Nanobody mutations against a defensin-like protein from Kalanchoe fedtschenkoi

The site on this cysteine-rich target poses a problem of mixed chemistry. Its strands expose greasy side chains beside glycines that offer little but backbone, and a neighbouring loop interleaves polar and hydrophobic residues. A binder has to cover the nonpolar surface without stranding the polar groups.

The target sequence is: MSYARKMCTLGIGVCGDNCNSLCKQQNPESEGYCNTDTQIPLCFCVYPCGPPDPPPTCRGGTGACDACGDPCCNERCARSYPGGTGACELVYSGVSGCYCYYPC

The starting nanobody is: QVQLVESGGGSVQAGGSLRLSCVASGDISNIFVMGWFRQAPGKEREGVAALSRADGAPYYADSVKGRFTVSLDNAKNTVYLQMNSLKPEDTALYYCAAFERVLGEYSGKGPEIYWGQGTQVTVSA

Predicted complex (target, then binder):
Amino acid sequence: MSYARKMCTLGIGVCGDNCNSLCKQQNPESEGYCNTDTQIPLCFCVYPCGPPDPPPTCRGGTGACDACGDPCCNERCARSYPGGTGACELVYSGVSGCYCYYPC
Amino acid sequence: QVQLVESGGGSVQAGGSLRLSCVASGDISNIFVMGWFRQAPGKEREGVAALSRADGAPYYADSVKGRFTVSLDNAKNTVYLQMNSLKPEDTALYYCAAFERVLGEYSGKGPEIYWGQGTQVTVSA
């Protein structure tokens, strides 16, 4: 389900020390970089231009896993958090904890 | 389409001066940088000087700093190169270049570059 957010570029001029700051002045989400492929250093702004990223996902432990394993952990997380899912993850050799992932 | 027409090349003795001009015409709405490159016989083409069409500090190659001045008249769509204290090493074919901004999705491709036909500068000892 993971793919990179669409990124766009805009050339704004000859590159100086202020390239990144000029890019952020126009768009705070942009990053500026100097491209020297043409031997003239050019300032380009790269910025997100697709849909916003989905809401962040939070993670939390909910105790040890039992013999049921992942299905029971997942059910526990779904009950505890709207939209939550869960899986058993190793904490120590031979010891697993139930960890929940949920929109926050 | 962008068309670039250079003028001002010629022969001078070392220590002399020349002023190159390059007029841009056509659909120049997406040109964001204009400048000058040069190519001496047996050498690769190198960037000499450039300016943003917006405000900004110019670029100069180290070999020409303090001797060459690039300027731009946006009303006339003309870029100039004032070359002072010329040296035999400055002998080359000088090309005007215009850089078209790439708009839209990032693809890793650099800008499109339009080139003039070049104007010869010859500096004799």

Numbering runs sequentially along each chain, not by an antibody scheme, and all mutations are in the nanobody. Every structure and every effect on binding described here is computed rather than measured.

The first mutant is S52W+Y59M, in CDR2. Ser52 hydrogen-bonds to the backbone of target Val14, and Tyr59 lies against target Ile40 and Pro41. The predicted call is that binding is sharply down from the starting design. No reliable pose emerges. Tryptophan may be too bulky so near the strand, but either mutation could be responsible.

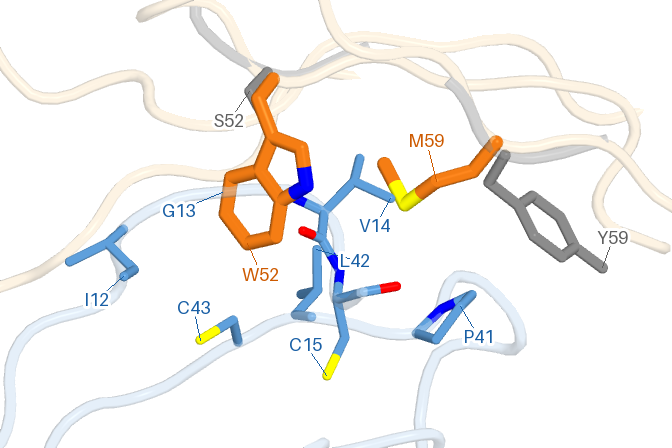
S52W+Y59M laid onto the earlier pose near target Val14, Pro41 and Leu42, with old side chains gray, new ones orange and target residues blue. The close-ups each come from a single predicted structure, whose polar contacts are dashed; only those that persist from model to model count as bonds in the text.

F32D+S52W pairs the same tryptophan with a CDR1 mutation, where Phe32 covers target Gly11, Ile12, Gly13, Leu42 and Phe44. This mutant is predicted to perform far worse than the starting design, again with no dependable pose. Burying a charge on that nonpolar patch would plausibly add to any crowding at position 52.

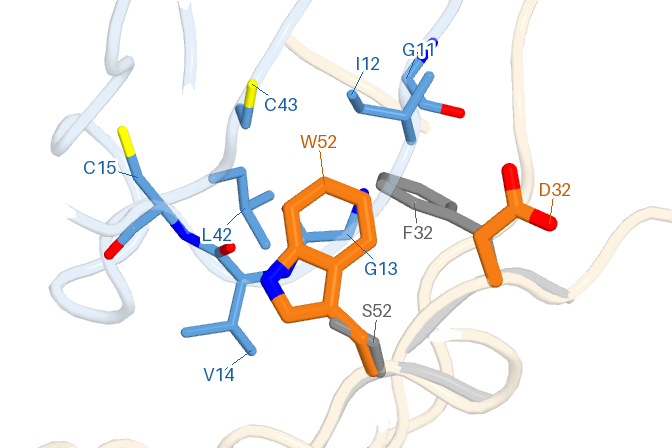
F32D+S52W laid onto the earlier pose near target Gly11, Ile12, Gly13, Val14 and Leu42.

A50I+I113L alters Ala50, which touches target Ile40, and CDR3's Ile113, which touches target Thr38. Here the pair lowers predicted binding. The model cannot place the binder confidently; one possibility is that isoleucine overfills the space beside the target loop.

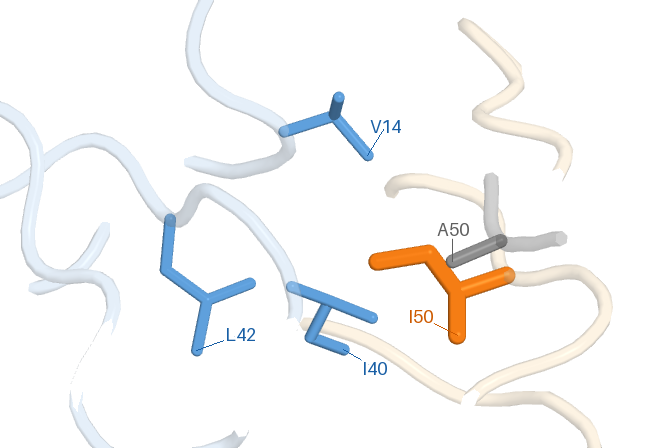
A50I beside target Val14, Ile40 and Leu42.

S52D+R101H replaces the hydrogen-bonding serine and a CDR3 arginine that grazes target Leu10 and Gly11. The computed call is that binding is down. His101 packs against both residues, but Asp52 rests on target Gly13 without the bond to Val14, and binder Val102 leaves target Thr9. The lost hydrogen bond may outweigh the added packing.

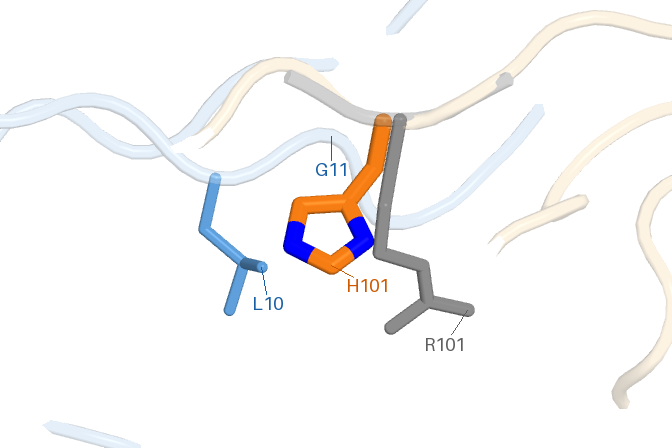
R101H beside target Leu10 and Gly11.

L51I+G110W changes Leu51, which only brushes target Val14, and CDR3's Gly110, which has no stable contact. The mutant is predicted to outperform the starting design and becomes the current lead. Ile51 stays marginal, while Trp110 reaches target Asn35 and Asp37. Binder Tyr59 gains target Val14 and binder Glu105 forms a salt bridge with target Lys6, though binder Val102 loses target Thr9. The new aromatic surface is an appealing explanation, but neither mutation is tested alone.

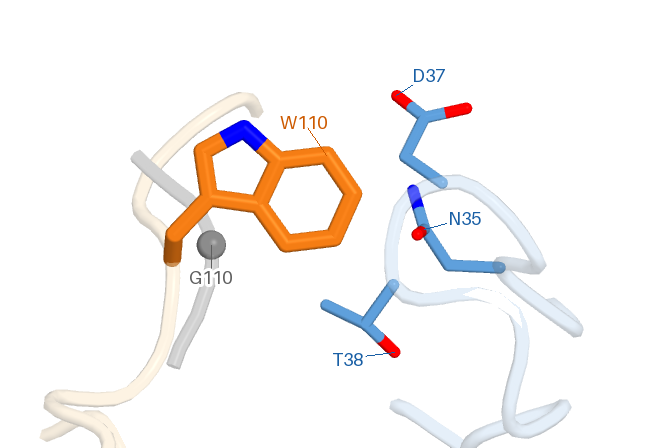
G110W beside target Asn35, Asp37 and Thr38.

F32T removes the ring lying over target Gly11, Ile12, Gly13 and Leu42. Here the mutation weakens predicted binding. Thr32 hardly reaches Gly11, and the newly gained Val14 contact and salt bridge disappear, despite some fresh CDR3 packing. Glycines leave a flat surface, which a ring probably covers better than a short polar side chain.

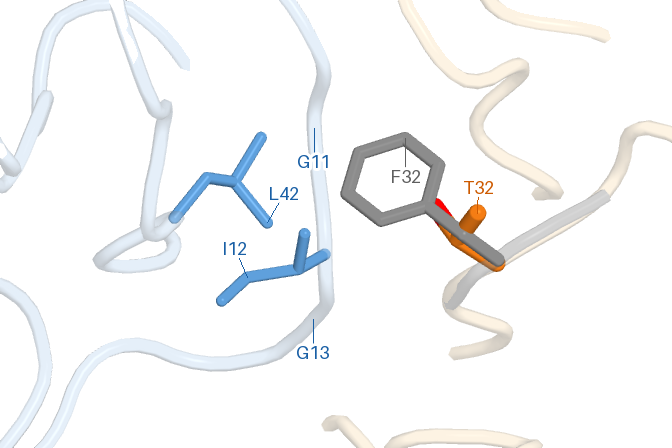
F32T beside target Gly11, Ile12, Gly13 and Leu42.

S52T adds a methyl group to the serine bonded to target Val14. The modelled call is that binding is flat, so the current lead stands. Thr52 keeps the hydrogen bond and also touches target Gly13, suggesting that a small hydroxyl residue of either kind fits.

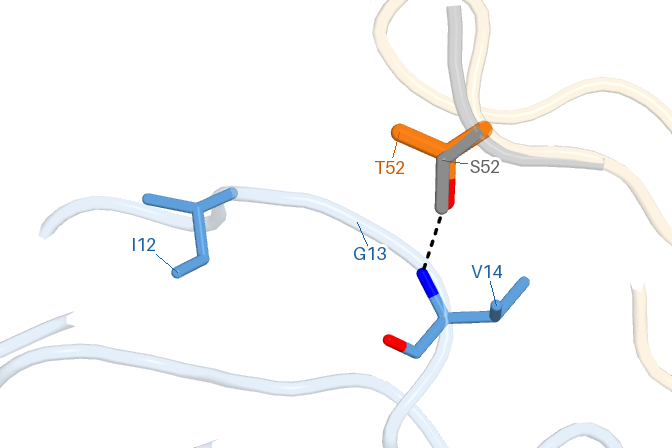
S52T beside target Ile12, Gly13 and Val14.

A50L+Y59D changes both the alanine against target Ile40 and the tyrosine spanning target Val14, Ile40 and Pro41. The mutant is predicted to perform far worse than the current lead and has no trustworthy pose. Extra bulk at 50 and a charge facing hydrophobic residues at 59 are both plausible causes.

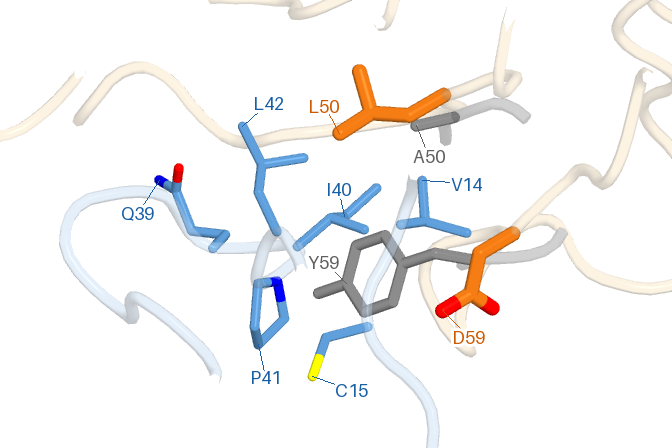
A50L+Y59D near target Val14, Gln39, Ile40 and Pro41.

I51L+E105Y restores leucine at the marginal position 51 and replaces the glutamate paired with target Lys6. Here the pair reduces predicted binding. Tyr105 packs on target Lys6, Cys8 and Cys49 but cannot form a salt bridge, and binder Tyr59 loses target Val14. The cost could come from either mutation.

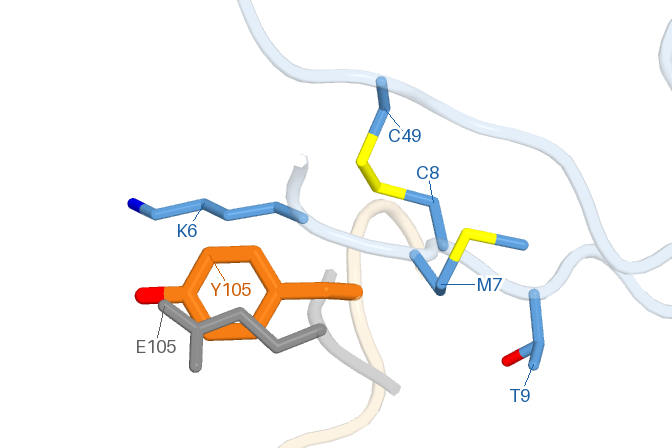
E105Y beside target Lys6, Cys8 and Cys49.

S52F puts a ring in place of the hydroxyl bonded to target Val14. The predicted call is that binding is steeply down, with no credible pose. This single mutation supports the inference from the tryptophan mutants: the spot is too tight for an aromatic side chain.

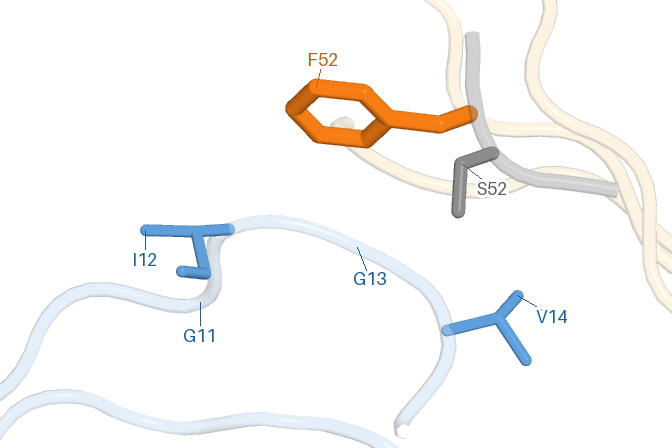
S52F near target Gly11, Ile12, Gly13 and Val14.

G104L+W110Q changes Gly104, which skims target Met7, Cys8 and Thr9, and Trp110, which lies on target Asn35 and Asp37. The mutant is predicted to perform on par with the current lead and is not kept. Leu104 makes a backbone hydrogen bond with Thr9, and Gln110 hydrogen-bonds to Asp37. These polar contacts may offset the lost ring.

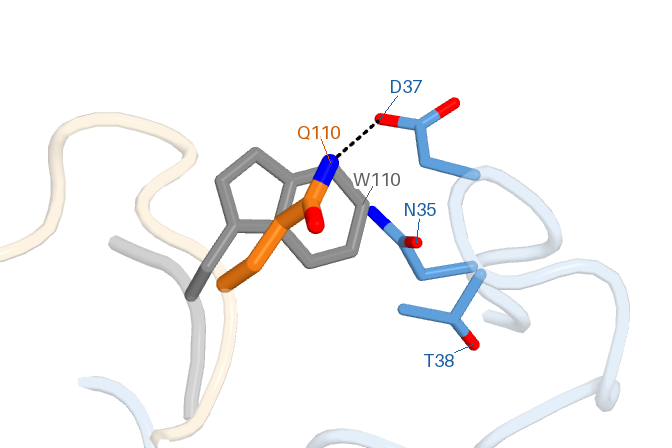
W110Q beside target Asn35, Asp37 and Thr38.

S52T+E100Q combines threonine at the position bonded to target Val14 with a change to CDR3's Glu100, which has no lasting target contact. Here the pair raises predicted binding and becomes the current lead. Thr52 behaves as before, Gln100 stays clear of the target, and binder Tyr106 picks up target Val46. Since S52T alone is neutral, E100Q or the combination probably matters, though no direct contact explains why.

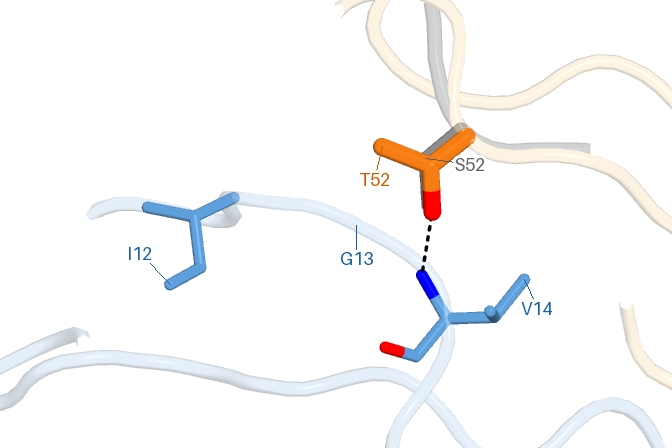
S52T beside target Ile12, Gly13 and Val14.

P111F replaces a CDR3 proline resting on target Phe44. The computed call is that binding is up, making this the current lead. Phe111 spans target Thr38, Leu42 and Phe44. Binder Trp110 gains target Thr9, binder Phe37 gains Thr38, and binder Tyr59 bonds to the backbone of target Gln39. In exchange, binder Arg45 and Gly104 lose backbone hydrogen bonds and binder Tyr106 packs less on target Met7. Fuller coverage of the hydrophobic face likely pays for these losses.

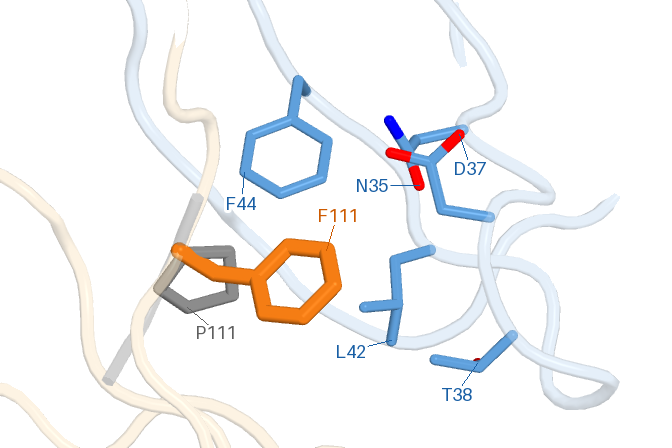
P111F beside target Thr38, Leu42 and Phe44.

I51L+R101Y changes Ile51, still barely at target Val14, and Arg101, which now packs on target Leu10 and bonds to the backbone of target Gly11. The mutant is predicted to perform worse than the current lead. Tyr101 touches both residues but lacks the hydrogen bond, a possible cost that cannot be separated from that of I51L.

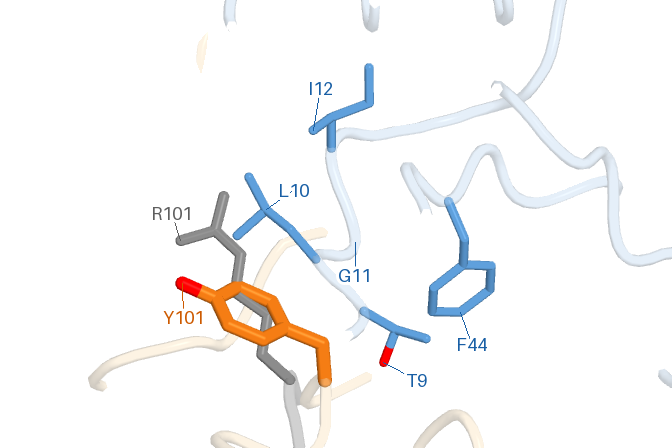
R101Y beside target Thr9, Leu10 and Gly11.

E105Q+W110M alters Glu105, now simply packed against target Lys6, and Trp110, now covering target Thr9, Tyr33, Phe44 and Val46. Here the pair keeps predicted binding steady, and the current lead is retained. Gln105 still touches Lys6, and Met110 holds all but Val46. Neither the charge nor the indole appears essential.

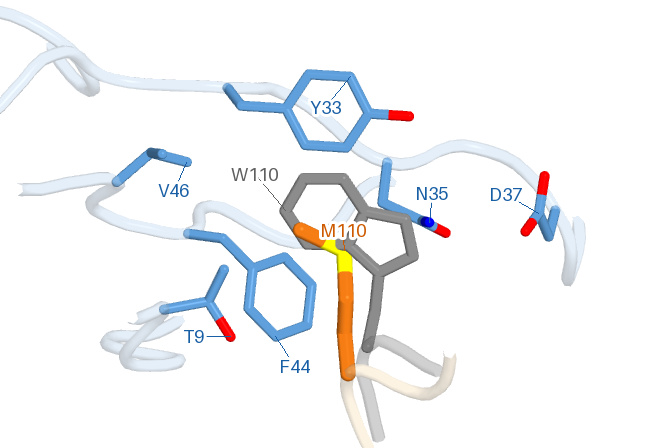
W110M beside target Thr9, Tyr33, Phe44 and Val46.

W110G+F111P returns to the starting residues at the two positions covering the surface around target Phe44. The modelled call is that binding is down. Gly110 makes no stable contact, and Pro111 keeps target Leu42 and Phe44 but not Thr38. The backbone bonds of binder Arg45 and Gly104 return, apparently without making up for the lost packing.

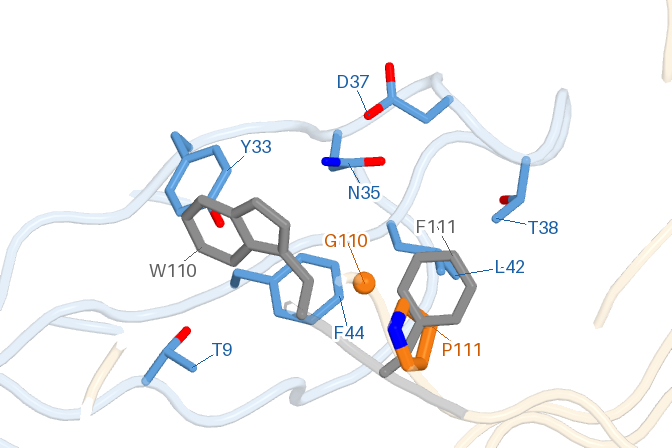
W110G+F111P near target Thr9, Tyr33, Thr38, Leu42 and Phe44.

F32W+Y59L enlarges the ring over the target's Gly11 to Gly13 stretch and replaces the tyrosine on target Val14, Gln39, Ile40 and Pro41. The mutant is predicted to fall far below the current lead. Trp32 loses Gly13, while Leu59 loses Ile40 and the hydrogen bond to Gln39. Shape may matter as much as hydrophobicity at one or both positions.

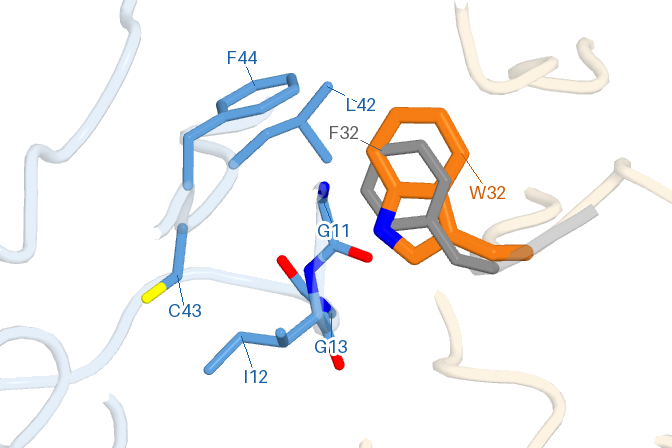
F32W beside target Gly11, Ile12, Gly13, Leu42 and Phe44.

I51L+W110P changes the peripheral Ile51 and the tryptophan across target Thr9, Tyr33, Phe44 and Val46. Here the pair lowers predicted binding. Pro110 retains only Thr9 and Phe44, so shorter reach may be the cause, although I51L is again present.

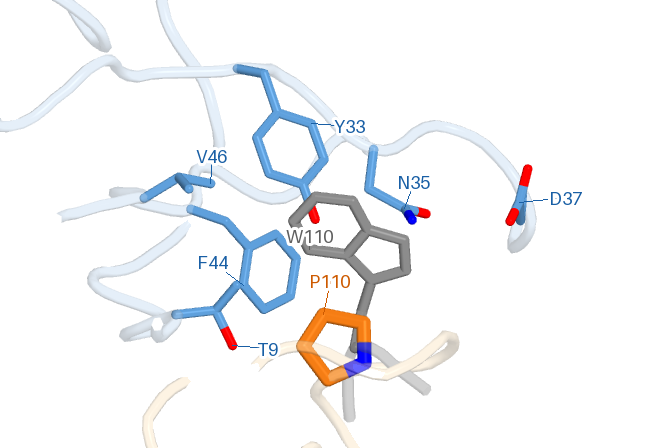
W110P beside target Thr9, Tyr33, Phe44 and Val46.

Y59F+F111V removes the hydroxyl from the tyrosine bonded to target Gln39 and shrinks the side chain on target Thr38, Leu42 and Phe44. The predicted call is that binding is flat, and the current lead stays. Phe59 keeps its packing without the hydrogen bond, while Val111 scarcely reaches its neighbours. Renewed contacts from binder Arg45, Phe99 and Ile113 may compensate.

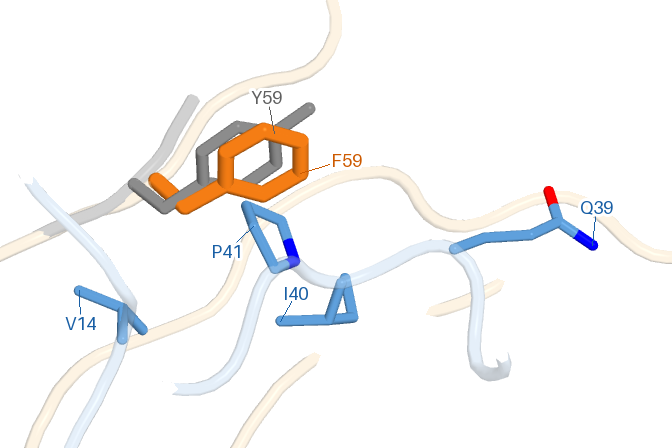
Y59F beside target Val14, Gln39, Ile40 and Pro41.

The best design overall carries L51I+S52T+E100Q+G110W+P111F. It has a confidently modelled interface and is predicted to bind far better than the starting nanobody.

Its sequence is: QVQLVESGGGSVQAGGSLRLSCVASGDISNIFVMGWFRQAPGKEREGVAAITRADGAPYYADSVKGRFTVSLDNAKNTVYLQMNSLKPEDTALYYCAAFQRVLGEYSGKWFEIYWGQGTQVTVSA

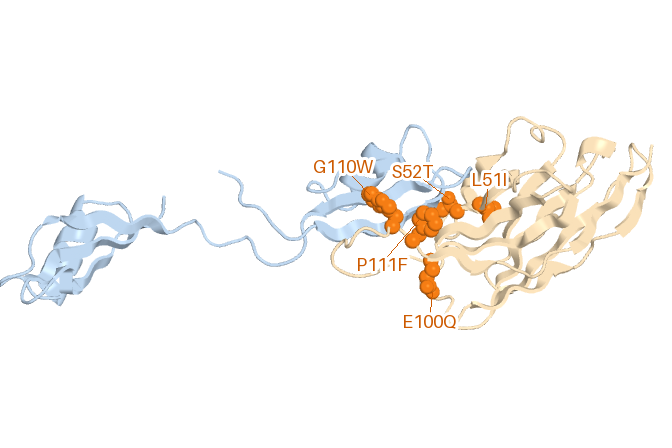
The final complex, with the target pale blue, the binder pale orange and side chains that differ from the start as orange spheres.

The predictions favor a binder that covers the target's hydrophobic face while meeting its exposed backbone. That means phenylalanine at binder position 32 over target Gly11 to Gly13 and Leu42, an aromatic ring at 59 over target Val14, Ile40 and Pro41, and serine or threonine at 52 to bond with the Val14 backbone. In CDR3 they favor a long side chain at 110 and phenylalanine at 111 around target Phe44, though paired mutants show some latitude there. On less direct evidence, they also favor keeping Ala50, Ile51, Gln100 and Arg101. The changes to avoid are a ring at 52 and a short polar residue at 32, and probably also bulk at 50, acids at 32, 52 or 59, and glycine or proline at 110.